# Designing a minibinder against ubiquitin-conjugating enzyme E2 G2

The site on ubiquitin-conjugating enzyme E2 G2 posed a mixed chemical problem. Its strands offered hydrophobic side chains, while the neighbouring loops, rich in glycine and proline, presented backbone groups and acidic residues. A binder had to cover the nonpolar surface without leaving those polar groups short of partners.

Target sequence: MAGSALRRLMAEYKQLTLNPPEGIVAGPISEDNFFEWEALITGPEGTCFEGGVFPAKLIFPPDYPLSPPKMKFTCEMFHPNIFADGRVCISILHAPGDDPMGYELSAERWSPVQSVEKILLSVVSMLAGKFPASNLSLIPWL

Starting 65-residue minibinder: NLVRIVKEMFEKYQEYVKEGFSSDEAEKIVLKEMKEMIEQLPDVNPEKAFKTLKKILESLIKQHQ

Structure prediction before any mutation:
């Protein structure tokens, strides 16, 4: 049923459009391909990102929501959880089998009950420095 | 698509500035147009959508000045 991932993504898109989080918009780049989204994320107030708009791309696997999307900022970002090429490395984007480290007390991993909205809100929390120390351990052996 | 709306509004802002409008005048025109577009959308909360798109548009304007 290749259509179940598509139906889930369409439902999440409708919800994000109906009730967008403050300072975040996201949706498919083209209506011909719901497995590739773009997002515009504003920088949190009181951070070095304040006043900026940060474009990102999300690529969804065919078995979504069983597996998480990949997320990449398409602008230059300087953050411990963002690689030089823009790839975002936070716990919610990693299924339990992909995790070399376990911060079971404070870090959420990917599961099918997570969502694009939760990913985006987690990214904003990361930029605001509101992540517990466990998210910093996703950067190899800090 | 809200991402397309805000991108289109920013492009219109840039066009108004190229035509000789001040940044403040161009922003006011585009914000009014954006609010009207959002209020005609059937499946959005217009207050939340406008608030979010306004914040993004203002940030884009600031970032590119």
């Amino acid at each position: 049923m290749a259509g179940s991932a598509l139906r889930r993504l369409m439902a999440e898109y409708k919800q994000l459009t109906l009730n967008p989080p403050e300072g975040i918009v996201a949706g498919p780049i083209s209506e011909d391909n719901f497995f590739e989204w773009e997002a515009l994320i504003t920088g949190p107030e009181g951070t070095c990102f304040e006043g900026g708009v940060f474009p990102a791309k999300l690529i969804f696997p065919p078995d979504y929501p069983l597996s998480p999307p990949k997320m990449k900022f398409t602008c230059e970002m300087f953050h411990p959880n963002i690689f030089a090429d823009g790839r975002v490395c936070i716990s919610i984007l990693h299924a339990p089998g992909d995790d070399p480290m376990g911060y079971e007390l404070s870090a959420e991993r990917w599961s099918p009950v997570q969502s694009v909205e939760k990913i985006l809100l987690s990214v904003v929390s990361m930029l605001a420095g509101k992540f517990p120390a466990s998210n910093l351990s996703l950067i190899p052996w800090l | 698509n809200l991402v397309r709306i805000v991108k289109e509004m920013f492009e219109k802002y840039q066009e108004y500035v190229k035509e000789g409008f001040s940044s403040d005048e161009a922003e006011k025109i585009v914000l009014k147009e954006m609010k009207e577009m959002i209020e005609q959308l059937p499946d959005v909360n217009p207050e939340k959508a406008f608030k979010t798109l306004k914040k993004i548009l203002e940030s884009l304007i600031k970032q590119h000045q």

All structures were computed, and each effect came from comparing predicted interfaces rather than from measurement. Every trial was built on, and judged against, the best design up to that point, called the reference.

In the starting model, binder helix 1 placed L2 against target T17, P20 and V25, and V3 on the target's strands, while R4 and K7 paired with target E31 and E38. Binder helix 3 ran from K48, beside target N19, through T52, K55 and I56 to L60, which rested on target V53.

## The strand face and the adjoining loop

In trial 1, V3I, R4Q, K55F and I56V together were expected to lower the binder's affinity for the target. Binder I3 covered much the same patch as valine had, but Q4 and F55 gave up the salt bridges to target E31 and E22. Binder I56 had spanned target G23, V25, T42 and V53, whereas the shorter valine reached only G23. Lost packing and lost charge pairing were both plausible causes, and the trial could not separate them.

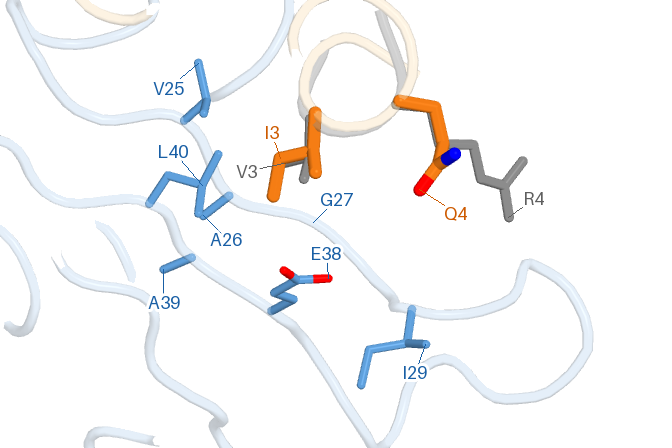
V3I and R4Q near target V25, E38 and L40, with old side chains in gray, new ones in orange and target residues in blue. Only one of the repeated predictions is pictured each time, with dashes for its possible hydrogen bonds; the text follows the consensus of the predictions, so the two can differ.

Predicted binding after V3K, in trial 2, was weaker. The lysine still lay against target V25, E38 and L40 and added a salt bridge to E38, but contact with target A26 disappeared, as did the packing of binder L2 on target V25. A new charge pair apparently did not make up for displacing a compact hydrophobic residue.

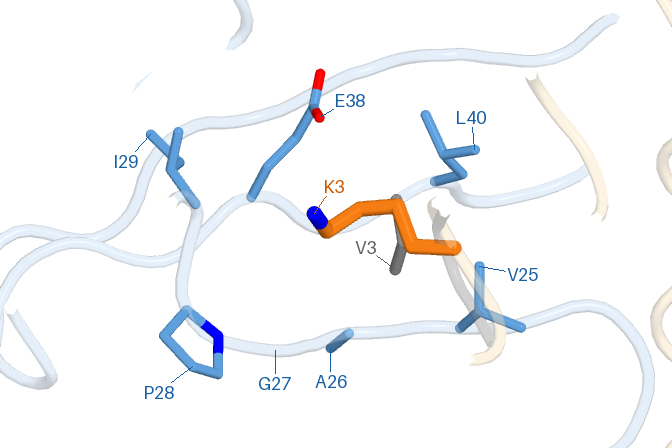
V3K beside target V25, A26, E38 and L40.

In the computational screen, the T52I and L53M pair of trial 3 was predicted to weaken binding. Binder T52 had hydrogen-bonded to the backbone of target P21 and packed against G23 and I24; isoleucine exchanged all of this for contact with target P20. Binder residue 53 only grazed target V25, before and after. Isoleucine may have been too bulky for the loop, although its effect was not isolated.

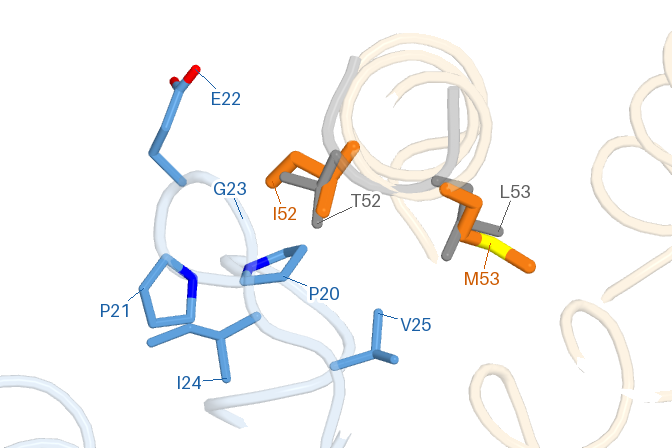
T52I and L53M beside the target stretch from P20 to V25.

## The two ends of the interface

For the binder in complex with the target, K51N with L60S, in trial 4, was modelled as an affinity-reducing change. Binder K51 had only brushed target E22, and asparagine made no lasting contact. The clearer loss was at binder position 60, where the small, polar serine could scarcely reach target V53, which leucine had covered. Binder T52 also lost its hydrogen bond to target P21.

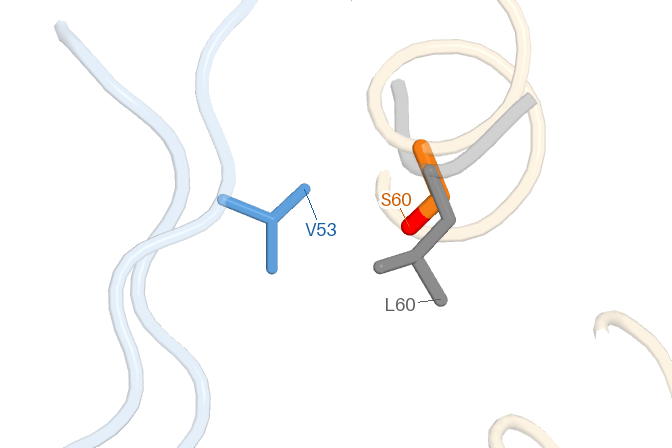
L60S next to target V53.

Introduced into the binder in trial 5, L2V and Q63A gave a predicted affinity that was severely compromised. Binder V2 kept target T17 and V25 and gained a backbone hydrogen bond to target Y13, but no longer reached P20. Alanine at binder position 63 retained only a glancing contact with target G51, where glutamine had also skimmed G52 and V53. Leucine's extra reach may have mattered, but either substitution could have driven the drop.

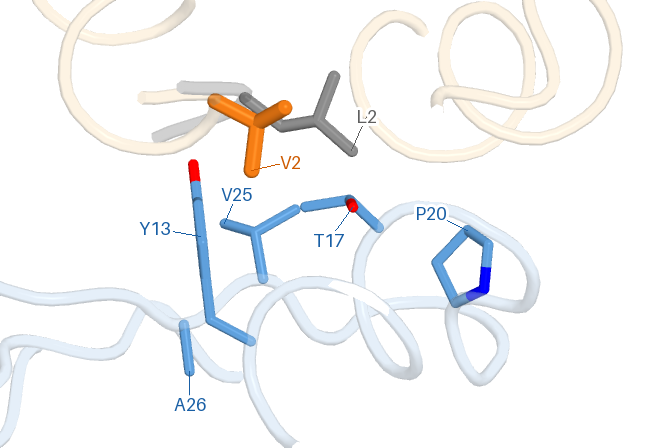
L2V among target Y13, T17, P20 and V25.

In trial 6, L2A and Q63M were expected to lower affinity sharply. The variant could not be placed reliably on the target, so its contacts were unknown. Alanine was presumably too short to fill the space that binder L2 had occupied among target T17, P20 and V25, though the accompanying methionine again prevented a clean attribution.

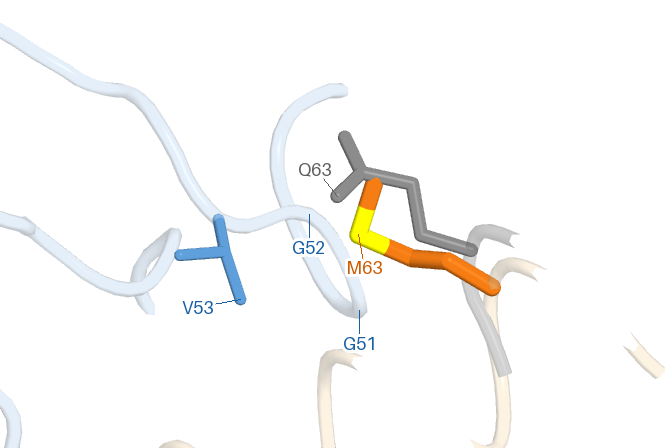
Q63M near target G51, G52 and V53.

Computed binding after D43G and S59P, in trial 7, was about the same, and the reference was kept. Position 43, in a binder loop, stayed at the fringe of target T17 and L18. Binder P59 packed against target V53, which serine had only skimmed, and binder Q63 gained a hydrogen bond to the backbone of target G51. Proline usually strains a helix, which might have offset these gains.

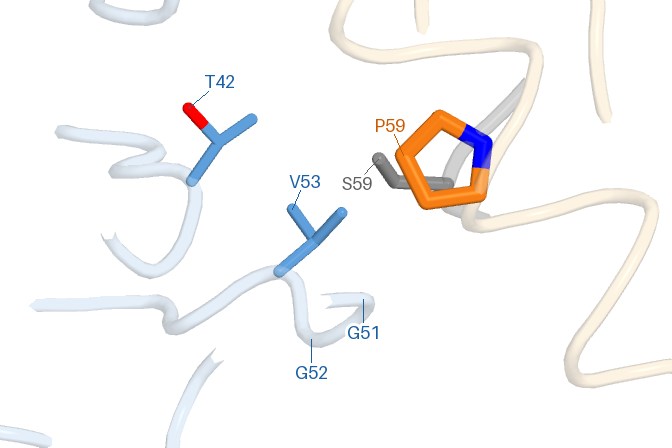
S59P beside target T42, G51, G52 and V53.

V6K and Q63I, screened in trial 8, were predicted to weaken binding greatly. No dependable model of the complex emerged. Both original residues had been marginal, binder V6 near target L40 and binder Q63 near the target's G51 to V53 segment, so lost contacts explained little. A charge beside the hydrophobic L40 may have been costly, as may the removal of a polar side chain near exposed backbone.

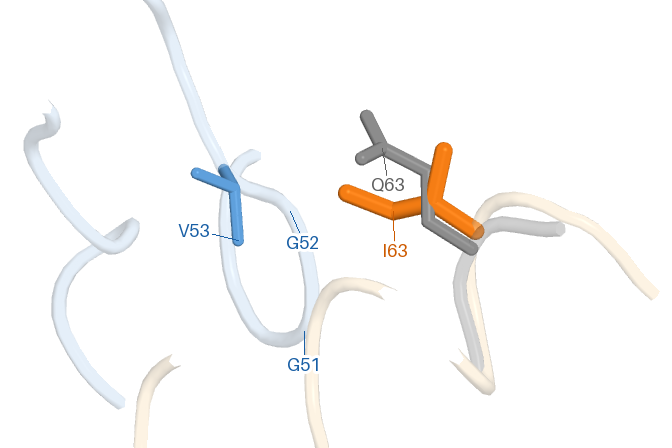
Q63I near target G51, G52 and V53, with the variant laid onto the reference's pose.

## The central contacts and their surroundings

The combination of T52M, L53D, K55Q and I56V in trial 9 was modelled as a strongly affinity-reducing change. Binder M52 lay on target P20 and E22, leaving threonine's seat on G23 and I24 and its hydrogen bond to P21. Binder Q55 traded the salt bridge with target E22 for a hydrogen bond to the G23 backbone. Binder V56 touched target V25 and L40 but lost G23, T42 and V53, while binder D53 put a charge near target V25. Much of helix 3's fit had changed, and no single substitution could be blamed.

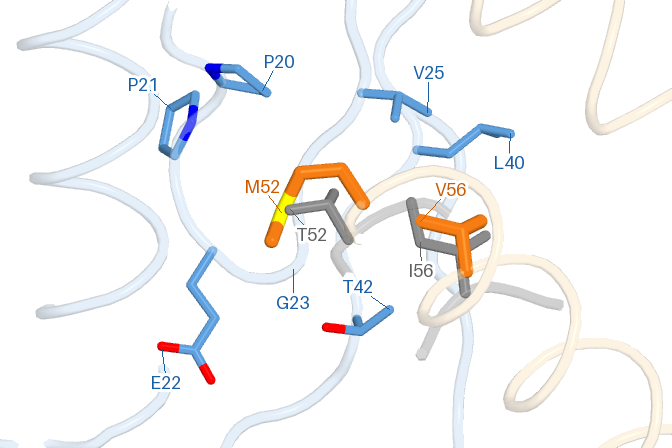
T52M and I56V near target P20, E22, G23, V25 and L40.

Introduced alone in trial 10, R4F gave a predicted affinity that was essentially conserved, and it was not carried forward. The salt bridge to target E31 vanished, and phenylalanine found no stable partner. That charge pair therefore seemed dispensable, which suggested that R4Q had not been the main liability in trial 1.

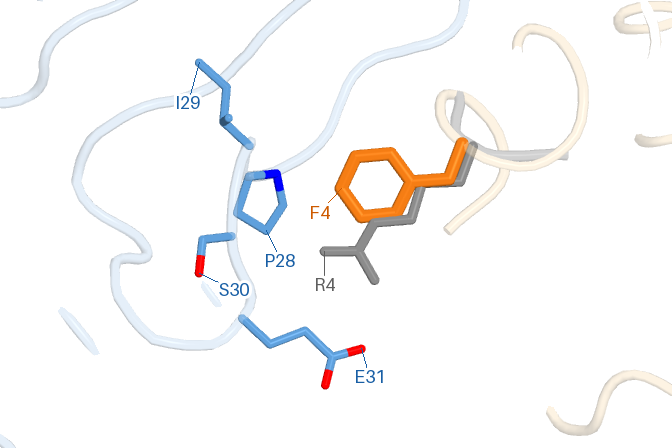
R4F near target P28, I29, S30 and E31.

In trial 11, M34F was expected to raise affinity, and the variant became the reference. Neither side chain at this position in binder helix 2 made sustained contact with the target. Elsewhere, binder K48 gained packing on target P20, and binder T52 a hydrogen bond to the backbone of target G23. The effect was presumably indirect, perhaps through the way the binder's helices packed together.

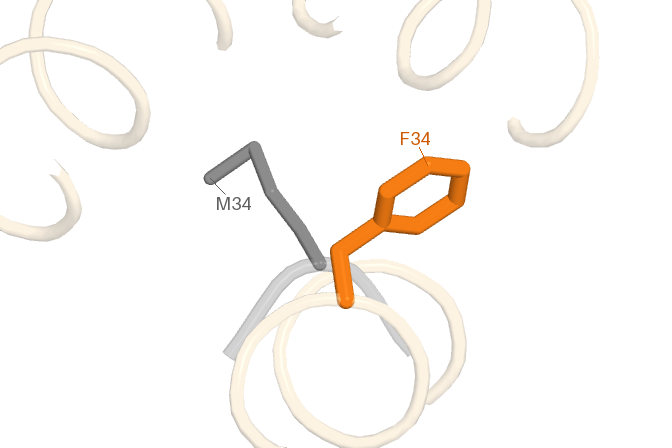
M34F in the binder, with no target residue close enough to be drawn.

## The hydrophobic patch and its rim

Predicted binding after L60N, in trial 12, was far weaker. Binder L60 had packed on target V53, and with asparagine the complex had no trustworthy pose. Together with the earlier serine variant, this single substitution suggested that the position needed a hydrophobic side chain to cover the target's valine.

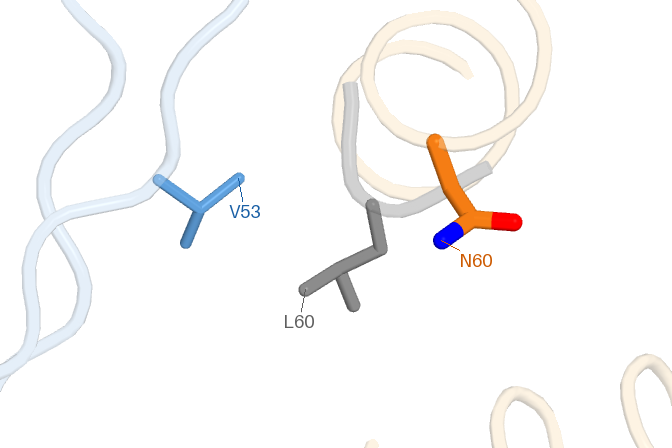
L60N next to target V53, with the variant laid onto the reference's pose.

In trial 13, the screen predicted that S59V would weaken binding. Valine packed on target T42, G51, G52 and V53, which serine had merely brushed. However, binder K48 lost its packing on target P20, K55 its packing on target E22, and Q63 a hydrogen bond to the backbone of target V53. The branched side chain may have nudged helix 3 out of place, gaining local contact at its neighbours' expense.

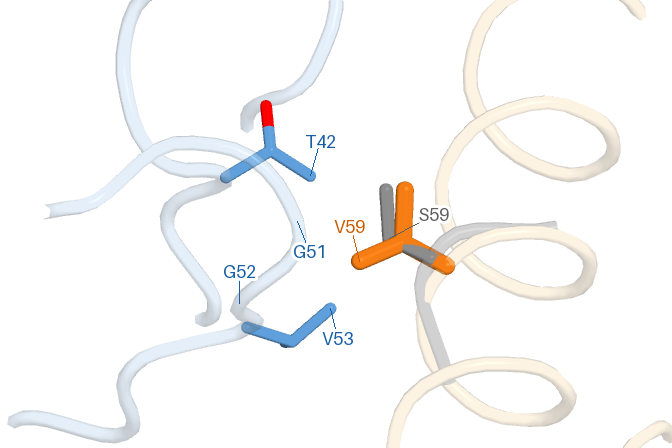
S59V against target T42, G51, G52 and V53.

V6L, in trial 14, was an affinity-reducing change in the modelled complex. The longer side chain packed on target L40, which valine had hardly reached, but binder V3 lost its own contact with that residue. Leucine seemed to compete with V3 for the same surface.

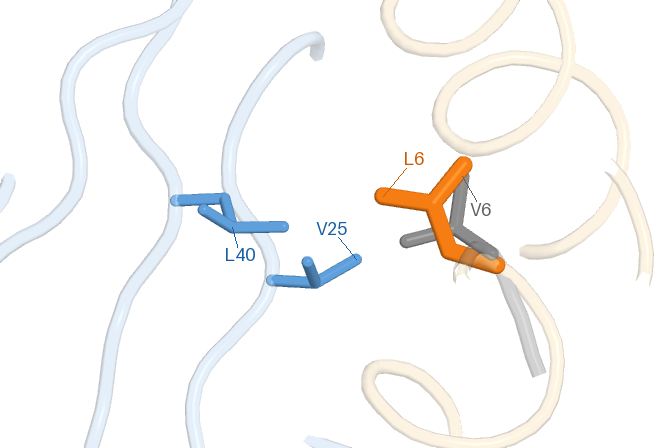
V6L near target V25 and L40.

Introduced in trial 15, T52V and K62R gave a predicted affinity that was improved, and both entered the reference. Binder V52 could not make threonine's hydrogen bonds to the backbone of target P21 and G23, but it kept the packing on G23 and I24 and extended it to P20 and V25. Valine is close to threonine in size, so it plausibly fitted where isoleucine and methionine had not. Binder R62 also packed on target G51, which lysine had only grazed, so the gain belonged to the pair.

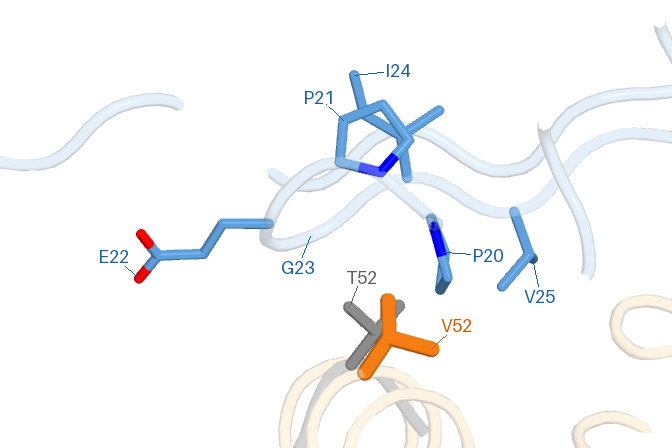
T52V against target P20, G23, I24 and V25.

In trial 16, N1S, K18R, N45Q and S59N together were expected to raise affinity, and all were retained. Binder S1 packed on target Y13 in place of asparagine's hydrogen bond to the P28 backbone, while binder residue 18 stayed out of steady contact. Binder N45 had by then been only lightly touching target L18; the longer glutamine hydrogen-bonded to its backbone and to target N19. Binder N59 packed on target T42 and G51 and hydrogen-bonded to the G52 backbone, which a valine side chain could not do. Binder K55 moved its salt bridge from target E22 to E45. The new amides probably suited these backbone-rich edges, though neither was tested alone.

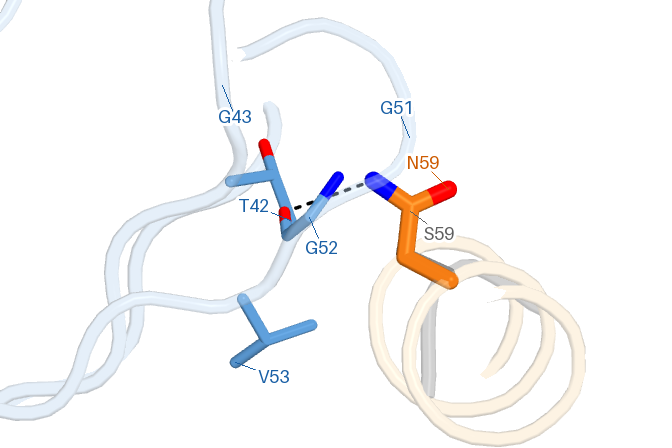
S59N beside target T42, G43, G51, G52 and V53.

## What the target wants from a binder

The best design came from trial 16 and carried N1S, K18R, M34F, N45Q, T52V, S59N and K62R. Its interface was modelled with confidence, and its predicted binding was far stronger than that of the starting design.

Final sequence: SLVRIVKEMFEKYQEYVREGFSSDEAEKIVLKEFKEMIEQLPDVQPEKAFKVLKKILENLIRQHQ

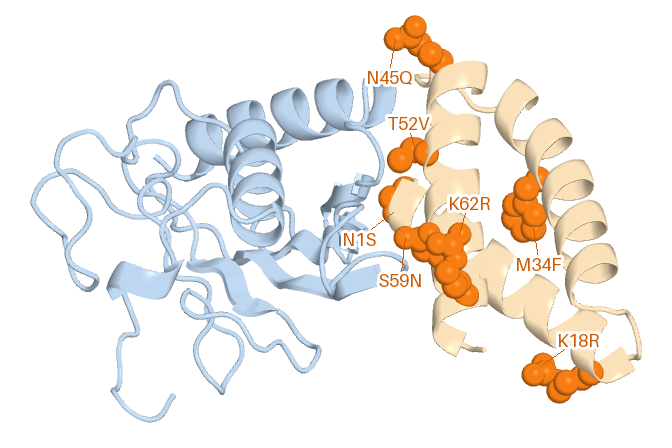
The final complex, with the target in pale blue, the binder in pale orange and the side chains that differ from the start as orange spheres.

The predictions favored a closely fitted hydrophobic centre: binder L2 on target T17, P20 and V25, V3 on target V25, A26 and L40, V52 against the target loop around G23, I56 between target V25 and V53, and L60 over target V53. Around it they favored polar side chains, with binder Q45 and K48 at target N19, N59 and Q63 along the backbone of target G52 and V53, and K7 and K55 paired with target E38 and E45. Away from the interface, they preferred phenylalanine to methionine at binder position 34.

Single substitutions argued against lysine at binder position 3, leucine at 6, valine at 59 and asparagine at 60. Shortening binder L2 or I56, enlarging residue 52 and replacing Q63 also looked unfavorable, but only in combination with other changes. An added contact was worth pursuing, on these predictions, mainly when the neighbouring side chains kept their fit.